Scientist: The target is 5'-deoxynucleotidase, and these are the two sequences.
Target: MDYKVFIEFLNKIEKLKCNTRHSWTSSGRRESVAEHSWRLAVMAMLCADEYPDLDINKLIKMCLIHDIGEAVTGDVPSFWKNEEHEKDEAKAIEELLSTLPKDTKDEFARLFAEMNDLATDEAKLFKALDNMEAVLSHNEADISTWIPMEYEENLVYGQNNCEWSDWTRGLREQLKKDSIEKLKHPSQSPKGDSSPVGRALDSGLYCEKMI
Starting binder: GAEDYSPEDRAVVRRAAQKAVRETVEIVRSGLVPEWYIRMNMRAIDGLGRYGALTDEEVEAQLAIVRREMAKQ

In silico complex, binder last:
């Protein structure tokens, strides 16, 4: 691959480190899109022995690349996504891939097609893990960061996608139990909870009016 | 289903729904937050009934509180 083509692609996806999600680390900062994709890939590695017949290397590649379109569009929380946003993301992915050599472009395009089709067990496992990484992340954040919508979502989000396998169903159930346990305990922040209006403004204005 | 939630877990979820409603009412009263955000919070509360964590009656009681406050606008 030409060095300029290599660096140019990396320059474009650098935005995944800059663009944040509606999730906070335990240290109190917003999580980046890149951090989500990295930990999702680690989750795929950790569950490899539960799925000895799957192509785990393909699954890890899916995890690492699935959100590269968000380098262009930014992150839109799942409860916000509509058909127009999905079209914009698909165009962003197509544009990013168009800069790559044919063999690399074709490999990425096949991975995206497989993830979107959701027909193979690798794609189904990817989707289940992707949903569960989000719930795990919210369980790790201080409860004062939870908005009202997340009280429901952290209990049920991704549950349908996790039903395809006994192992993913079991992990999703454990995450629900951890969410319920978190709801039993007050915030550990020394200053207590932040304002509900302030959190709503940060979430709504950030998603709707991203620069 | 609904029977998968212990009485203790249902009580926890009920308190979380009540907190979500109190926060949503404060958001409505502020006049600063777009209505679509308020409606998404109401959908989340409704989802707790759909997945059996709360009864339909409990969900309706919580949503009625938000609707009453919205009607004051």
């Amino acid at each position: 691959m030409d060095y300029k083509v290599f660096i140019e692609f990396l320059n474009k996806i650098e935005k995944l480190k800059c663009n944040t999600r509606h999730s906070w680390t335990s240290s109190g900062r917003r999580e980046s899109v890149a951090e989500h994709s990295w930990r999702l890939a680690v989750m795929a590695m950790l569950c490899a022995d539960e799925y000895p017949d799957l192509d785990i290397n393909k699954l890890i590649k899916m995890c690492l690349i699935h959100d590269i379109g968000e380098a262009v569009t930014g992150d839109v929380p799942s409860f916000w996504k509509n058909e127009e946003h999905e079209k914009d993301e698909a165009k962003a992915i197509e544009e990013l891939l168009s800069t790559l050599p044919k063999d690399t472009k074709d490999e990425f395009a096949r991975l995206f097609a497989e993830m979107n089709d959701l027909a193979t067990d690798e794609a189904k496992l990817f989707k289940a893990l992707d949903n569960m990484e989000a719930v795990l992340s919210h369980n790790e954040a201080d409860i004062s960061t939870w908005i009202p919508m997340e009280y429901e979502e952290n209990l049920v989000y991704g549950q349908n996608n996790c039903e395809w396998s006994d192992w993913t169903r079991g992990l999703r159930e454990q995450l629900k139990k951890d969410s319920i346990e978190k709801l039993k305990h007050p915030s550990q922040s020394p200053k207590g909870d932040s304002s509900p209006v302030g959190r709503a403004l940060d979430s709504g204005l950030y998603c709707e009016k991203m620069i | 289903g609904a029977e998968d939630y212990s009485p203790e877990d249902r009580a926890v979820v009920r308190r979380a729904a009540q907190k979500a409603v109190r926060e949503t009412v404060e958001i409505v009263r502020s006049g600063l937050v777009p209505e679509w955000y308020i409606r998404m919070n109401m959908r989340a509360i409704d989802g707790l009934g759909r997945y059996g964590a709360l009864t339909d009656e409990e969900v309706e009681a919580q949503l009625a509180i938000v609707r009453r406050e919205m009607a004051k606008q």
Both the complexes and the effects on binding here are computed estimates from modeled structures, and no experiment has tested them.

Scientist: The first mutant has glutamate in place of Asp46 and isoleucine in place of Val59. Verdict on this pair of edits?

Colleague: Predicted beneficial, so both edits join the baseline. Position 46 is on the binder's second helix and 59 on its third, and neither residue has a steady target contact before or after. Elsewhere, the binder's Tyr37 now packs against the target's Trp80 rather than Ile147, while Asn41 loses its hydrogen bond to the backbone of Met149. Those shifts are mixed and don't clearly explain the gain.

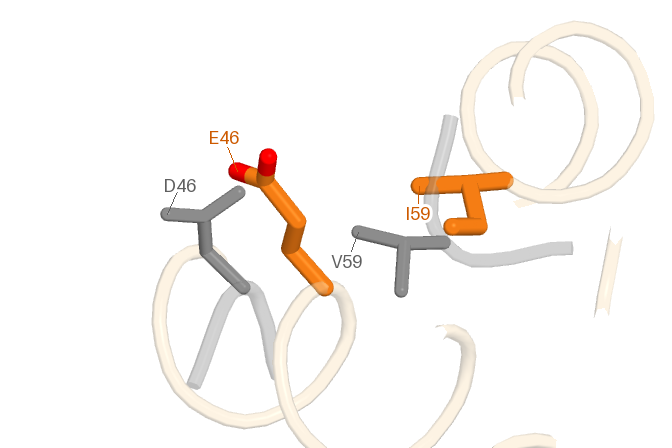
Glutamate in place of Asp46 and isoleucine in place of Val59, with the old side chains gray and the new ones orange; no target residue is close enough to be drawn. Throughout, dashed lines are the polar contacts of just the one model drawn; some don't hold up in repeat predictions, and the text doesn't count them.

Scientist: Next, alanine in place of Glu8 and aspartate in place of Glu23, both on the first helix. Is this mutant expected to be affinity-enhancing or affinity-reducing?

Colleague: Expected to be reducing, so the baseline stays. Glu23 hydrogen-bonds to the target's Tyr151, packs on Tyr151 and Pro196, and forms a salt bridge with Arg199. Aspartate keeps the salt bridge and Pro196 but loses Tyr151, probably because its side chain is shorter. Glu8 only grazes Lys184, and alanine gives up that negative charge. The two edits came together, so the cost can't be divided between them.

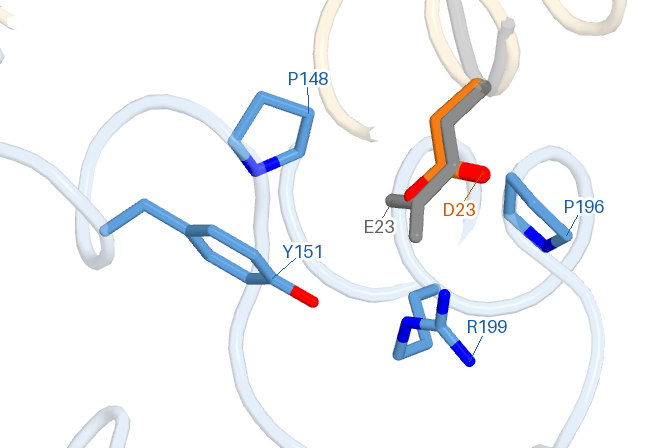
Aspartate in place of Glu23, with the target's Pro148, Tyr151, Pro196 and Arg199.

Scientist: Now leucine in place of Arg43, on the second helix. Does this mutant show enhanced predicted affinity over the baseline?

Colleague: Yes, enhanced by a large margin in the predictions, and leucine 43 enters the baseline. The contacts don't account for it. Arg43 lightly touches the target's Glu152, and so does the leucine, although an opposite charge there has been given up. Nearby, the binder's Tyr51 gains packing on Glu152, and Val33 gains packing on Leu201.

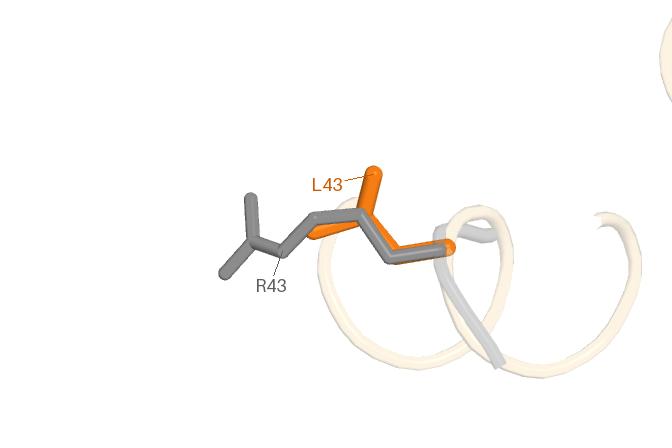
Leucine in place of Arg43; no target residue is close enough to be drawn.

Scientist: Take arginine in place of Tyr37 with aspartate in place of Leu48, both on the second helix. Judge this mutant: does predicted binding to the target drop?

Colleague: Yes, it drops a long way, and the baseline is unchanged. The model no longer places the binder with confidence, so there are no new contacts to read. In the baseline, Tyr37 packs on the target's Met149 and Ala200 and hydrogen-bonds to Ser203, while Leu48 packs on Tyr151 and Glu152. The likely problem is charge replacing an aromatic and a greasy side chain, with aspartate also facing the like-charged Glu152. Which edit does more harm is unresolved.

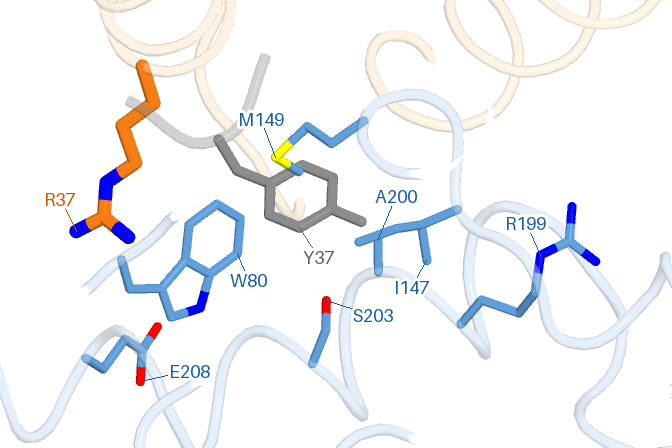
Arginine in place of Tyr37, laid onto the baseline's pose, with the target's Trp80, Ile147, Met149, Arg199, Ala200, Ser203 and Glu208.

Scientist: Leucine in place of Ile27 on the first helix, plus glutamine in place of Asn41 on the second. Verdict?

Colleague: Predicted strongly detrimental; the baseline stays. Ile27 packs on the target's Pro196, Val197 and Ala200, and leucine loses Ala200. Glutamine 41 looks better on paper: it keeps Pro148 and adds Met149, including a hydrogen bond to that residue's backbone. Extra contacts evidently don't guarantee a better prediction. Perhaps the differently branched leucine fits less well, but the pair doesn't isolate it.

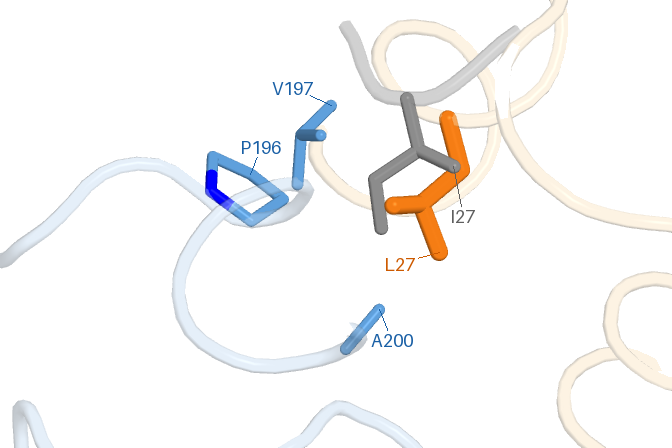
Leucine in place of Ile27, with the target's Pro196, Val197 and Ala200.

Scientist: Leucine in place of Val13, on the first helix. Is that edit expected to be enhancing or reducing?

Colleague: Expected to be neither, so it isn't carried forward. Valine and leucine both pack on the target's Leu155. The likely reason is that one greasy side chain has replaced another and kept the same partner. The binder's loop does shift, with Val33 leaving Ala200 and Leu201, yet the prediction hardly moves.

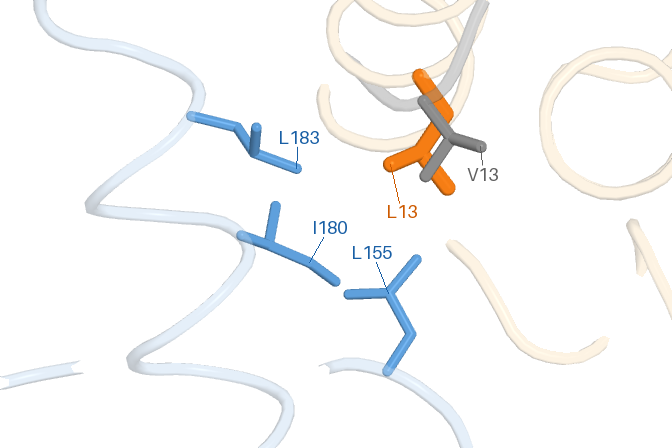
Leucine in place of Val13, with the target's Leu155, Ile180 and Leu183.

Scientist: Leucine in place of Val12 on the first helix, with methionine in place of Leu48 on the second. Does this mutant show enhanced predicted affinity over the baseline?

Colleague: No, greatly diminished, and the baseline stands. Val12 packs on the target's Ile180, Leu183 and Lys184; leucine keeps the last two but loses Ile180. The binder's Tyr5 loses Ile180 as well. Methionine 48 still packs on Tyr151 and Glu152, as Leu48 does. The weakened contact with Ile180 may contribute, though the pairing leaves that uncertain.

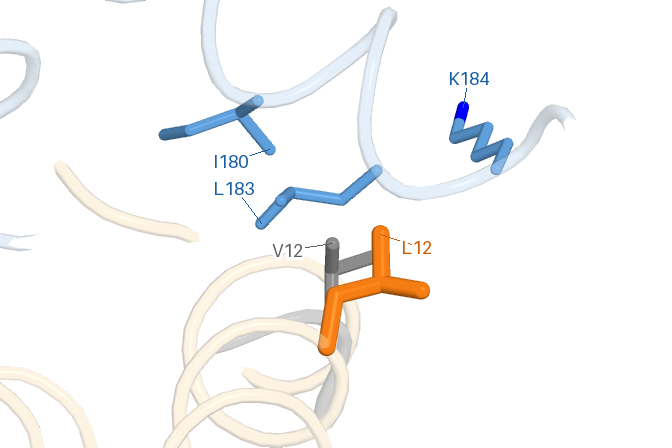
Leucine in place of Val12, with the target's Ile180, Leu183 and Lys184.

Scientist: Threonine in place of Ala44, on the second helix. Judge this mutant: does predicted binding drop?

Colleague: Yes, it drops sharply, and the baseline is kept. Ala44 sits lightly against the target's Pro148, Met149 and Glu152. With threonine, the model finds no pose it trusts. This edit stands alone, so the loss belongs to it. The likely reason is size: the small alanine lets the helix sit close, and threonine is bulkier.

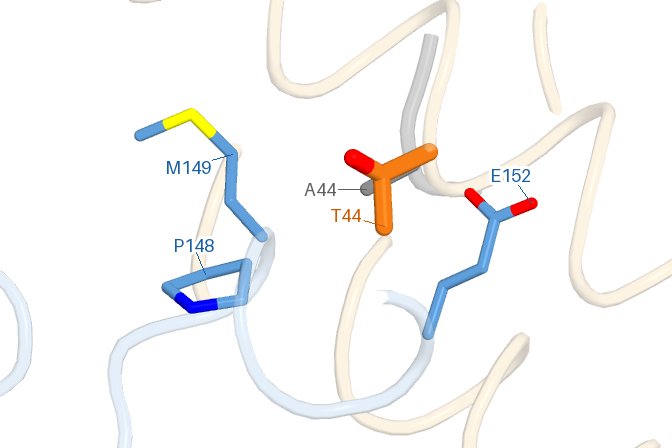
Threonine in place of Ala44, with the target's Pro148, Met149 and Glu152.

Scientist: Proline in place of Glu23 on the first helix, and threonine in place of Pro34 in the loop after it. Verdict?

Colleague: Predicted severely detrimental, with no reliable placement of the binder; the baseline stays. Proline can't supply Glu23's salt bridge to the target's Arg199 or its hydrogen bond to Tyr151, and it tends to disrupt a helix. Pro34 only brushes Glu208. Proline 23 is the likelier culprit, but the edits weren't separated.

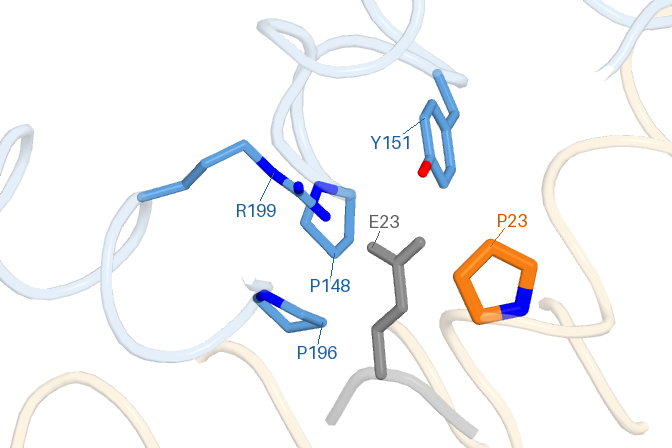
Proline in place of Glu23, laid onto the baseline's pose, with the target's Pro148, Tyr151, Pro196 and Arg199.

Scientist: Asparagine in place of Asp9 on the first helix, and alanine in place of Val33 in the loop. Enhancing or reducing?

Colleague: Expected to be strongly reducing, so neither edit is kept. Asparagine 9 still packs on the target's Ile180. Alanine 33 leaves Ala200 and Leu201 for Tyr206. Along the first helix, Val12 loses Ile180, Val13 loses Leu155 and Ile27 loses Ala200. That suggests a loosened greasy contact, but not which edit causes it.

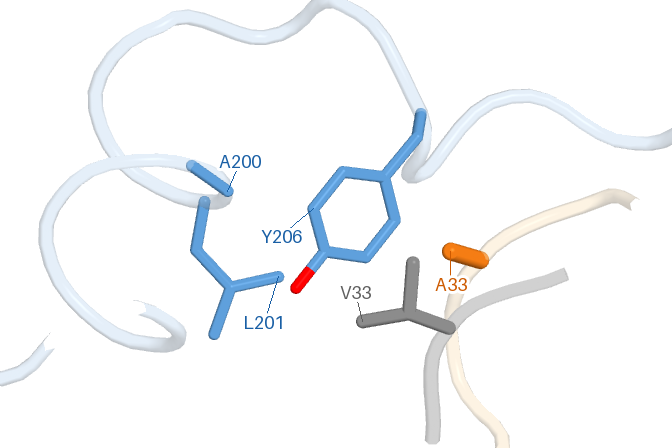
Alanine in place of Val33, with the target's Ala200, Leu201 and Tyr206.

Scientist: Glutamate in place of Gln18 on the first helix and glutamate in place of Arg39 on the second. Does this mutant show enhanced predicted affinity?

Colleague: Yes, enhanced, and both glutamates join the baseline. Neither position has a steady target contact before or after. Trp36 of the binder gains packing on the target's Leu205, while Val33 loses Ala200 and Leu201. The contacts leave the gain largely unexplained.

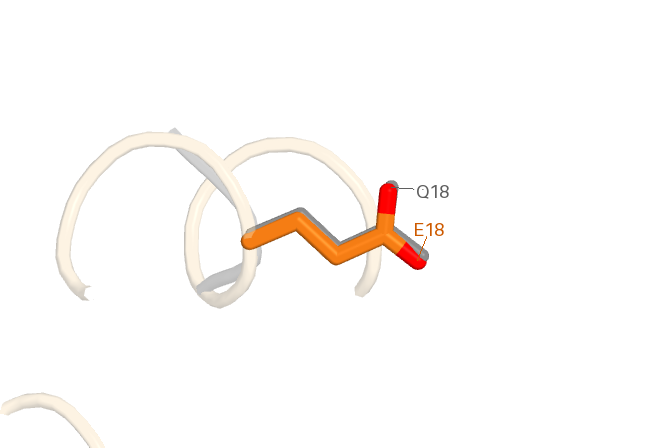
Glutamate in place of Gln18; no target residue is close enough to be drawn.

Scientist: On that new baseline, glutamate in place of Ala11 on the first helix, with arginine restored in place of Leu43. Judge it: does predicted binding drop?

Colleague: No, it holds about steady, and the baseline is unchanged. Neither position has a steady target contact in either version, which fits the small effect.

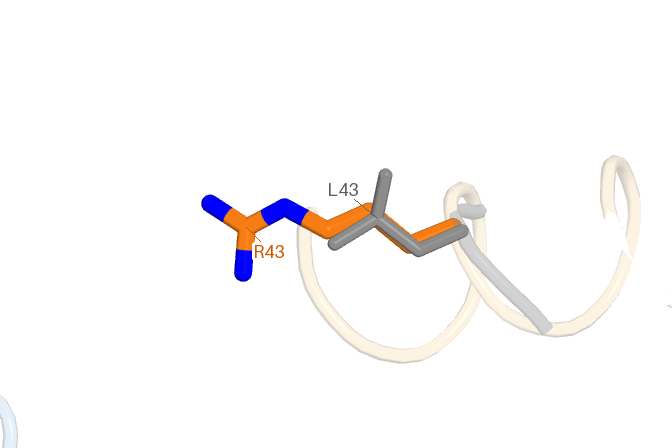
Arginine in place of Leu43, from the mutant that also changes Ala11; no target residue is close enough to be drawn.

Scientist: And arginine in place of Leu43 by itself. Verdict?

Colleague: Predicted neutral, so leucine stays. Arginine 43 brushes the target's Glu152, and Ala44 loses its packing on Met149. Leucine's large advantage in the earlier baseline therefore doesn't reappear here, so it shouldn't be read as a firm rule.

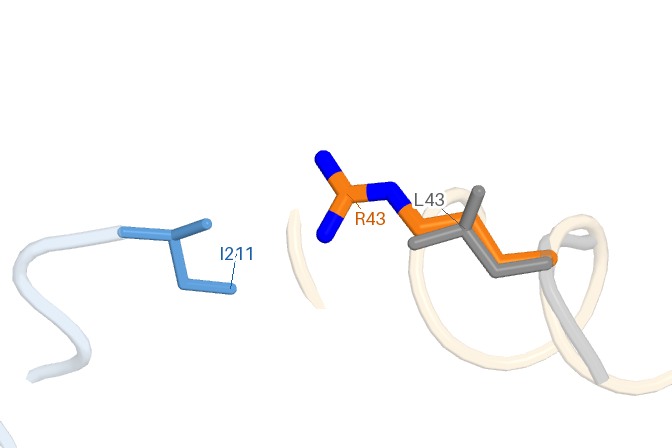
Arginine in place of Leu43 as a single edit, with the target's Ile211.

Scientist: Alanine in place of Val28 on the first helix, plus glutamate in place of Ala64 on the third. Enhancing or reducing?

Colleague: Expected to be reducing, and the baseline stays. Neither residue has a steady target contact before or after, so the interface doesn't explain the loss. An effect on the binder's own packing is possible, but the contacts can't show it.

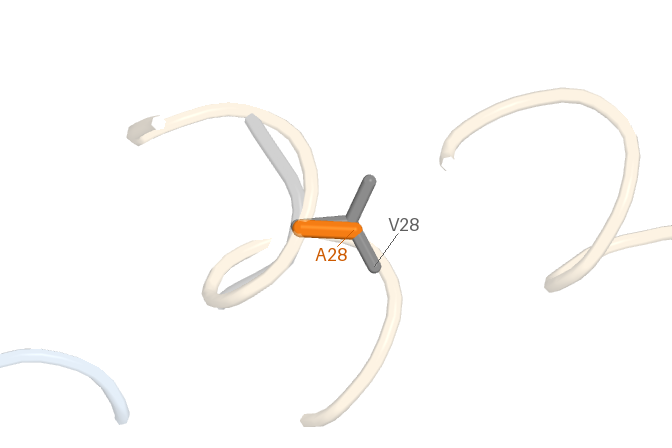
Alanine in place of Val28; no target residue is close enough to be drawn.

Scientist: Lysine in place of Ala16 and tyrosine in place of Glu23, both on the first helix. Does this mutant show enhanced predicted affinity?

Colleague: No, far diminished, with no trustworthy pose; the baseline holds. Ala16 packs on the target's Leu183, where lysine brings bulk and charge. Tyrosine 23 lacks the negative charge that pairs with Arg199. Either could plausibly hurt, and the mutant doesn't separate them.

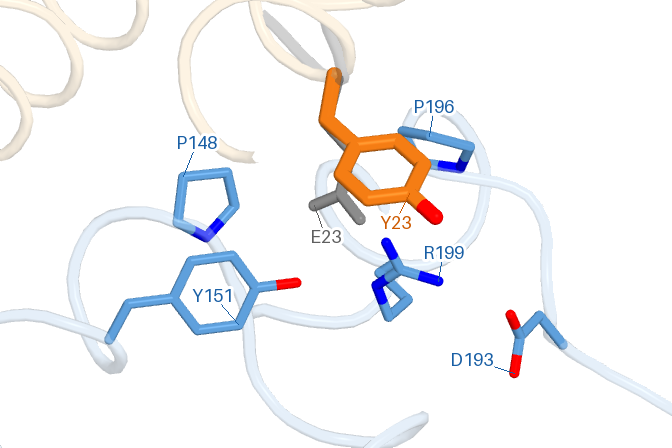
Tyrosine in place of Glu23, laid onto the baseline's pose, with the target's Pro148, Tyr151, Asp193, Pro196 and Arg199.

Scientist: Arginine in place of Tyr37 again, now with asparagine in place of Leu48. Judge it: does predicted binding drop?

Colleague: Yes, very steeply, and again the binder can't be placed confidently. The baseline remains. Tyr37 now packs on the target's Trp80, Met149 and Ala200, and Leu48 on Tyr151 and Glu152. Asparagine is uncharged, so a negative charge at 48 isn't required for failure. Polar side chains in greasy surroundings are the likely common thread.

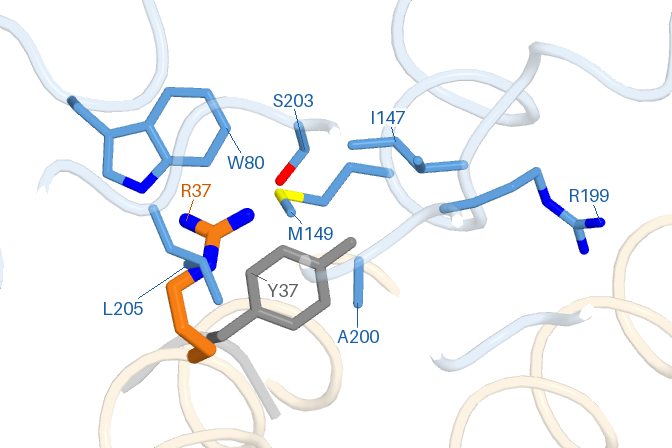
Arginine in place of Tyr37, laid onto the baseline's pose, with the target's Trp80, Ile147, Met149, Arg199, Ala200, Ser203 and Leu205.

Scientist: Arginine in place of Lys19 on the first helix, together with arginine in place of Tyr37. Verdict?

Colleague: Predicted strongly detrimental; the baseline is retained. Arginine 19 keeps Lys19's packing on the target's Tyr151 and adds a hydrogen bond to the backbone of Leu183. Arginine 37 keeps Trp80 and hydrogen-bonds to Ser203, but loses Met149 and Ala200. Losing that greasy packing probably outweighs the added polar contacts.

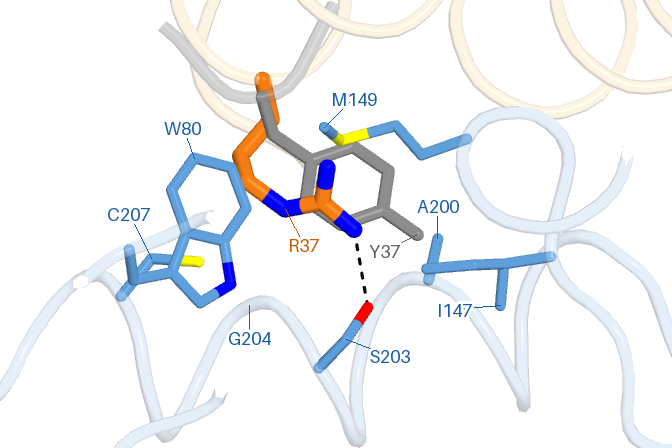
Arginine in place of Tyr37, with the target's Trp80, Ile147, Met149, Ala200, Ser203, Gly204 and Cys207.

Scientist: Which design ends up best?

Colleague: The baseline carrying glutamate 18, glutamate 39, leucine 43, glutamate 46 and isoleucine 59. It is predicted to bind far better than the start.
Best binder: GAEDYSPEDRAVVRRAAEKAVRETVEIVRSGLVPEWYIEMNMLAIEGLGRYGALTDEEIEAQLAIVRREMAKQ

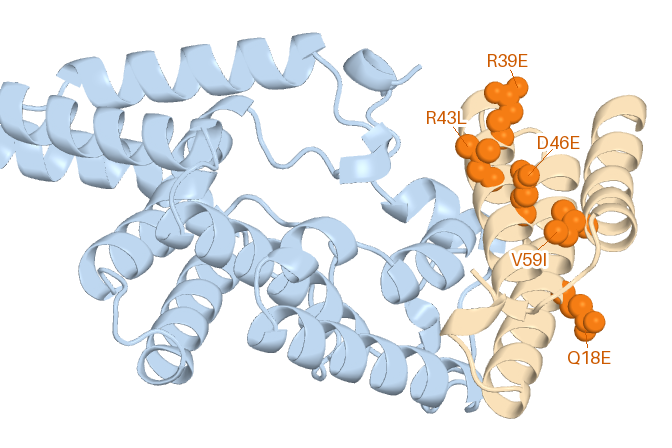
The whole final complex, target pale blue and binder pale orange, with the side chains that differ from the start as orange spheres.

Scientist: So what does this target want from a binder?

Colleague: The predictions favor two helices with a mostly greasy face. On the first, Val12, Ala16 and Ile27 meet the target's Ile180, Leu183, Pro196 and Val197. Val13 tolerates leucine, but leucine at 12 or 27 appears only in mutants that fare much worse, each with a second edit. Glu23 is the key polar position: its length and negative charge suit Tyr151 and Arg199, and aspartate, proline and tyrosine all appear in losing pairs.

On the second helix, position 37 favors an aromatic against Trp80, Met149 and Ala200; arginine there fails with three different partners. Position 48 favors a greasy side chain beside Tyr151, and position 44 a small one, the clearest single-edit lesson. Avoid bulk at 44, and be wary of charge at 16 and 37 or polarity at 48. The edits that build the best design mostly lie away from steady target contacts, so their benefit is predicted but not explained by the interface.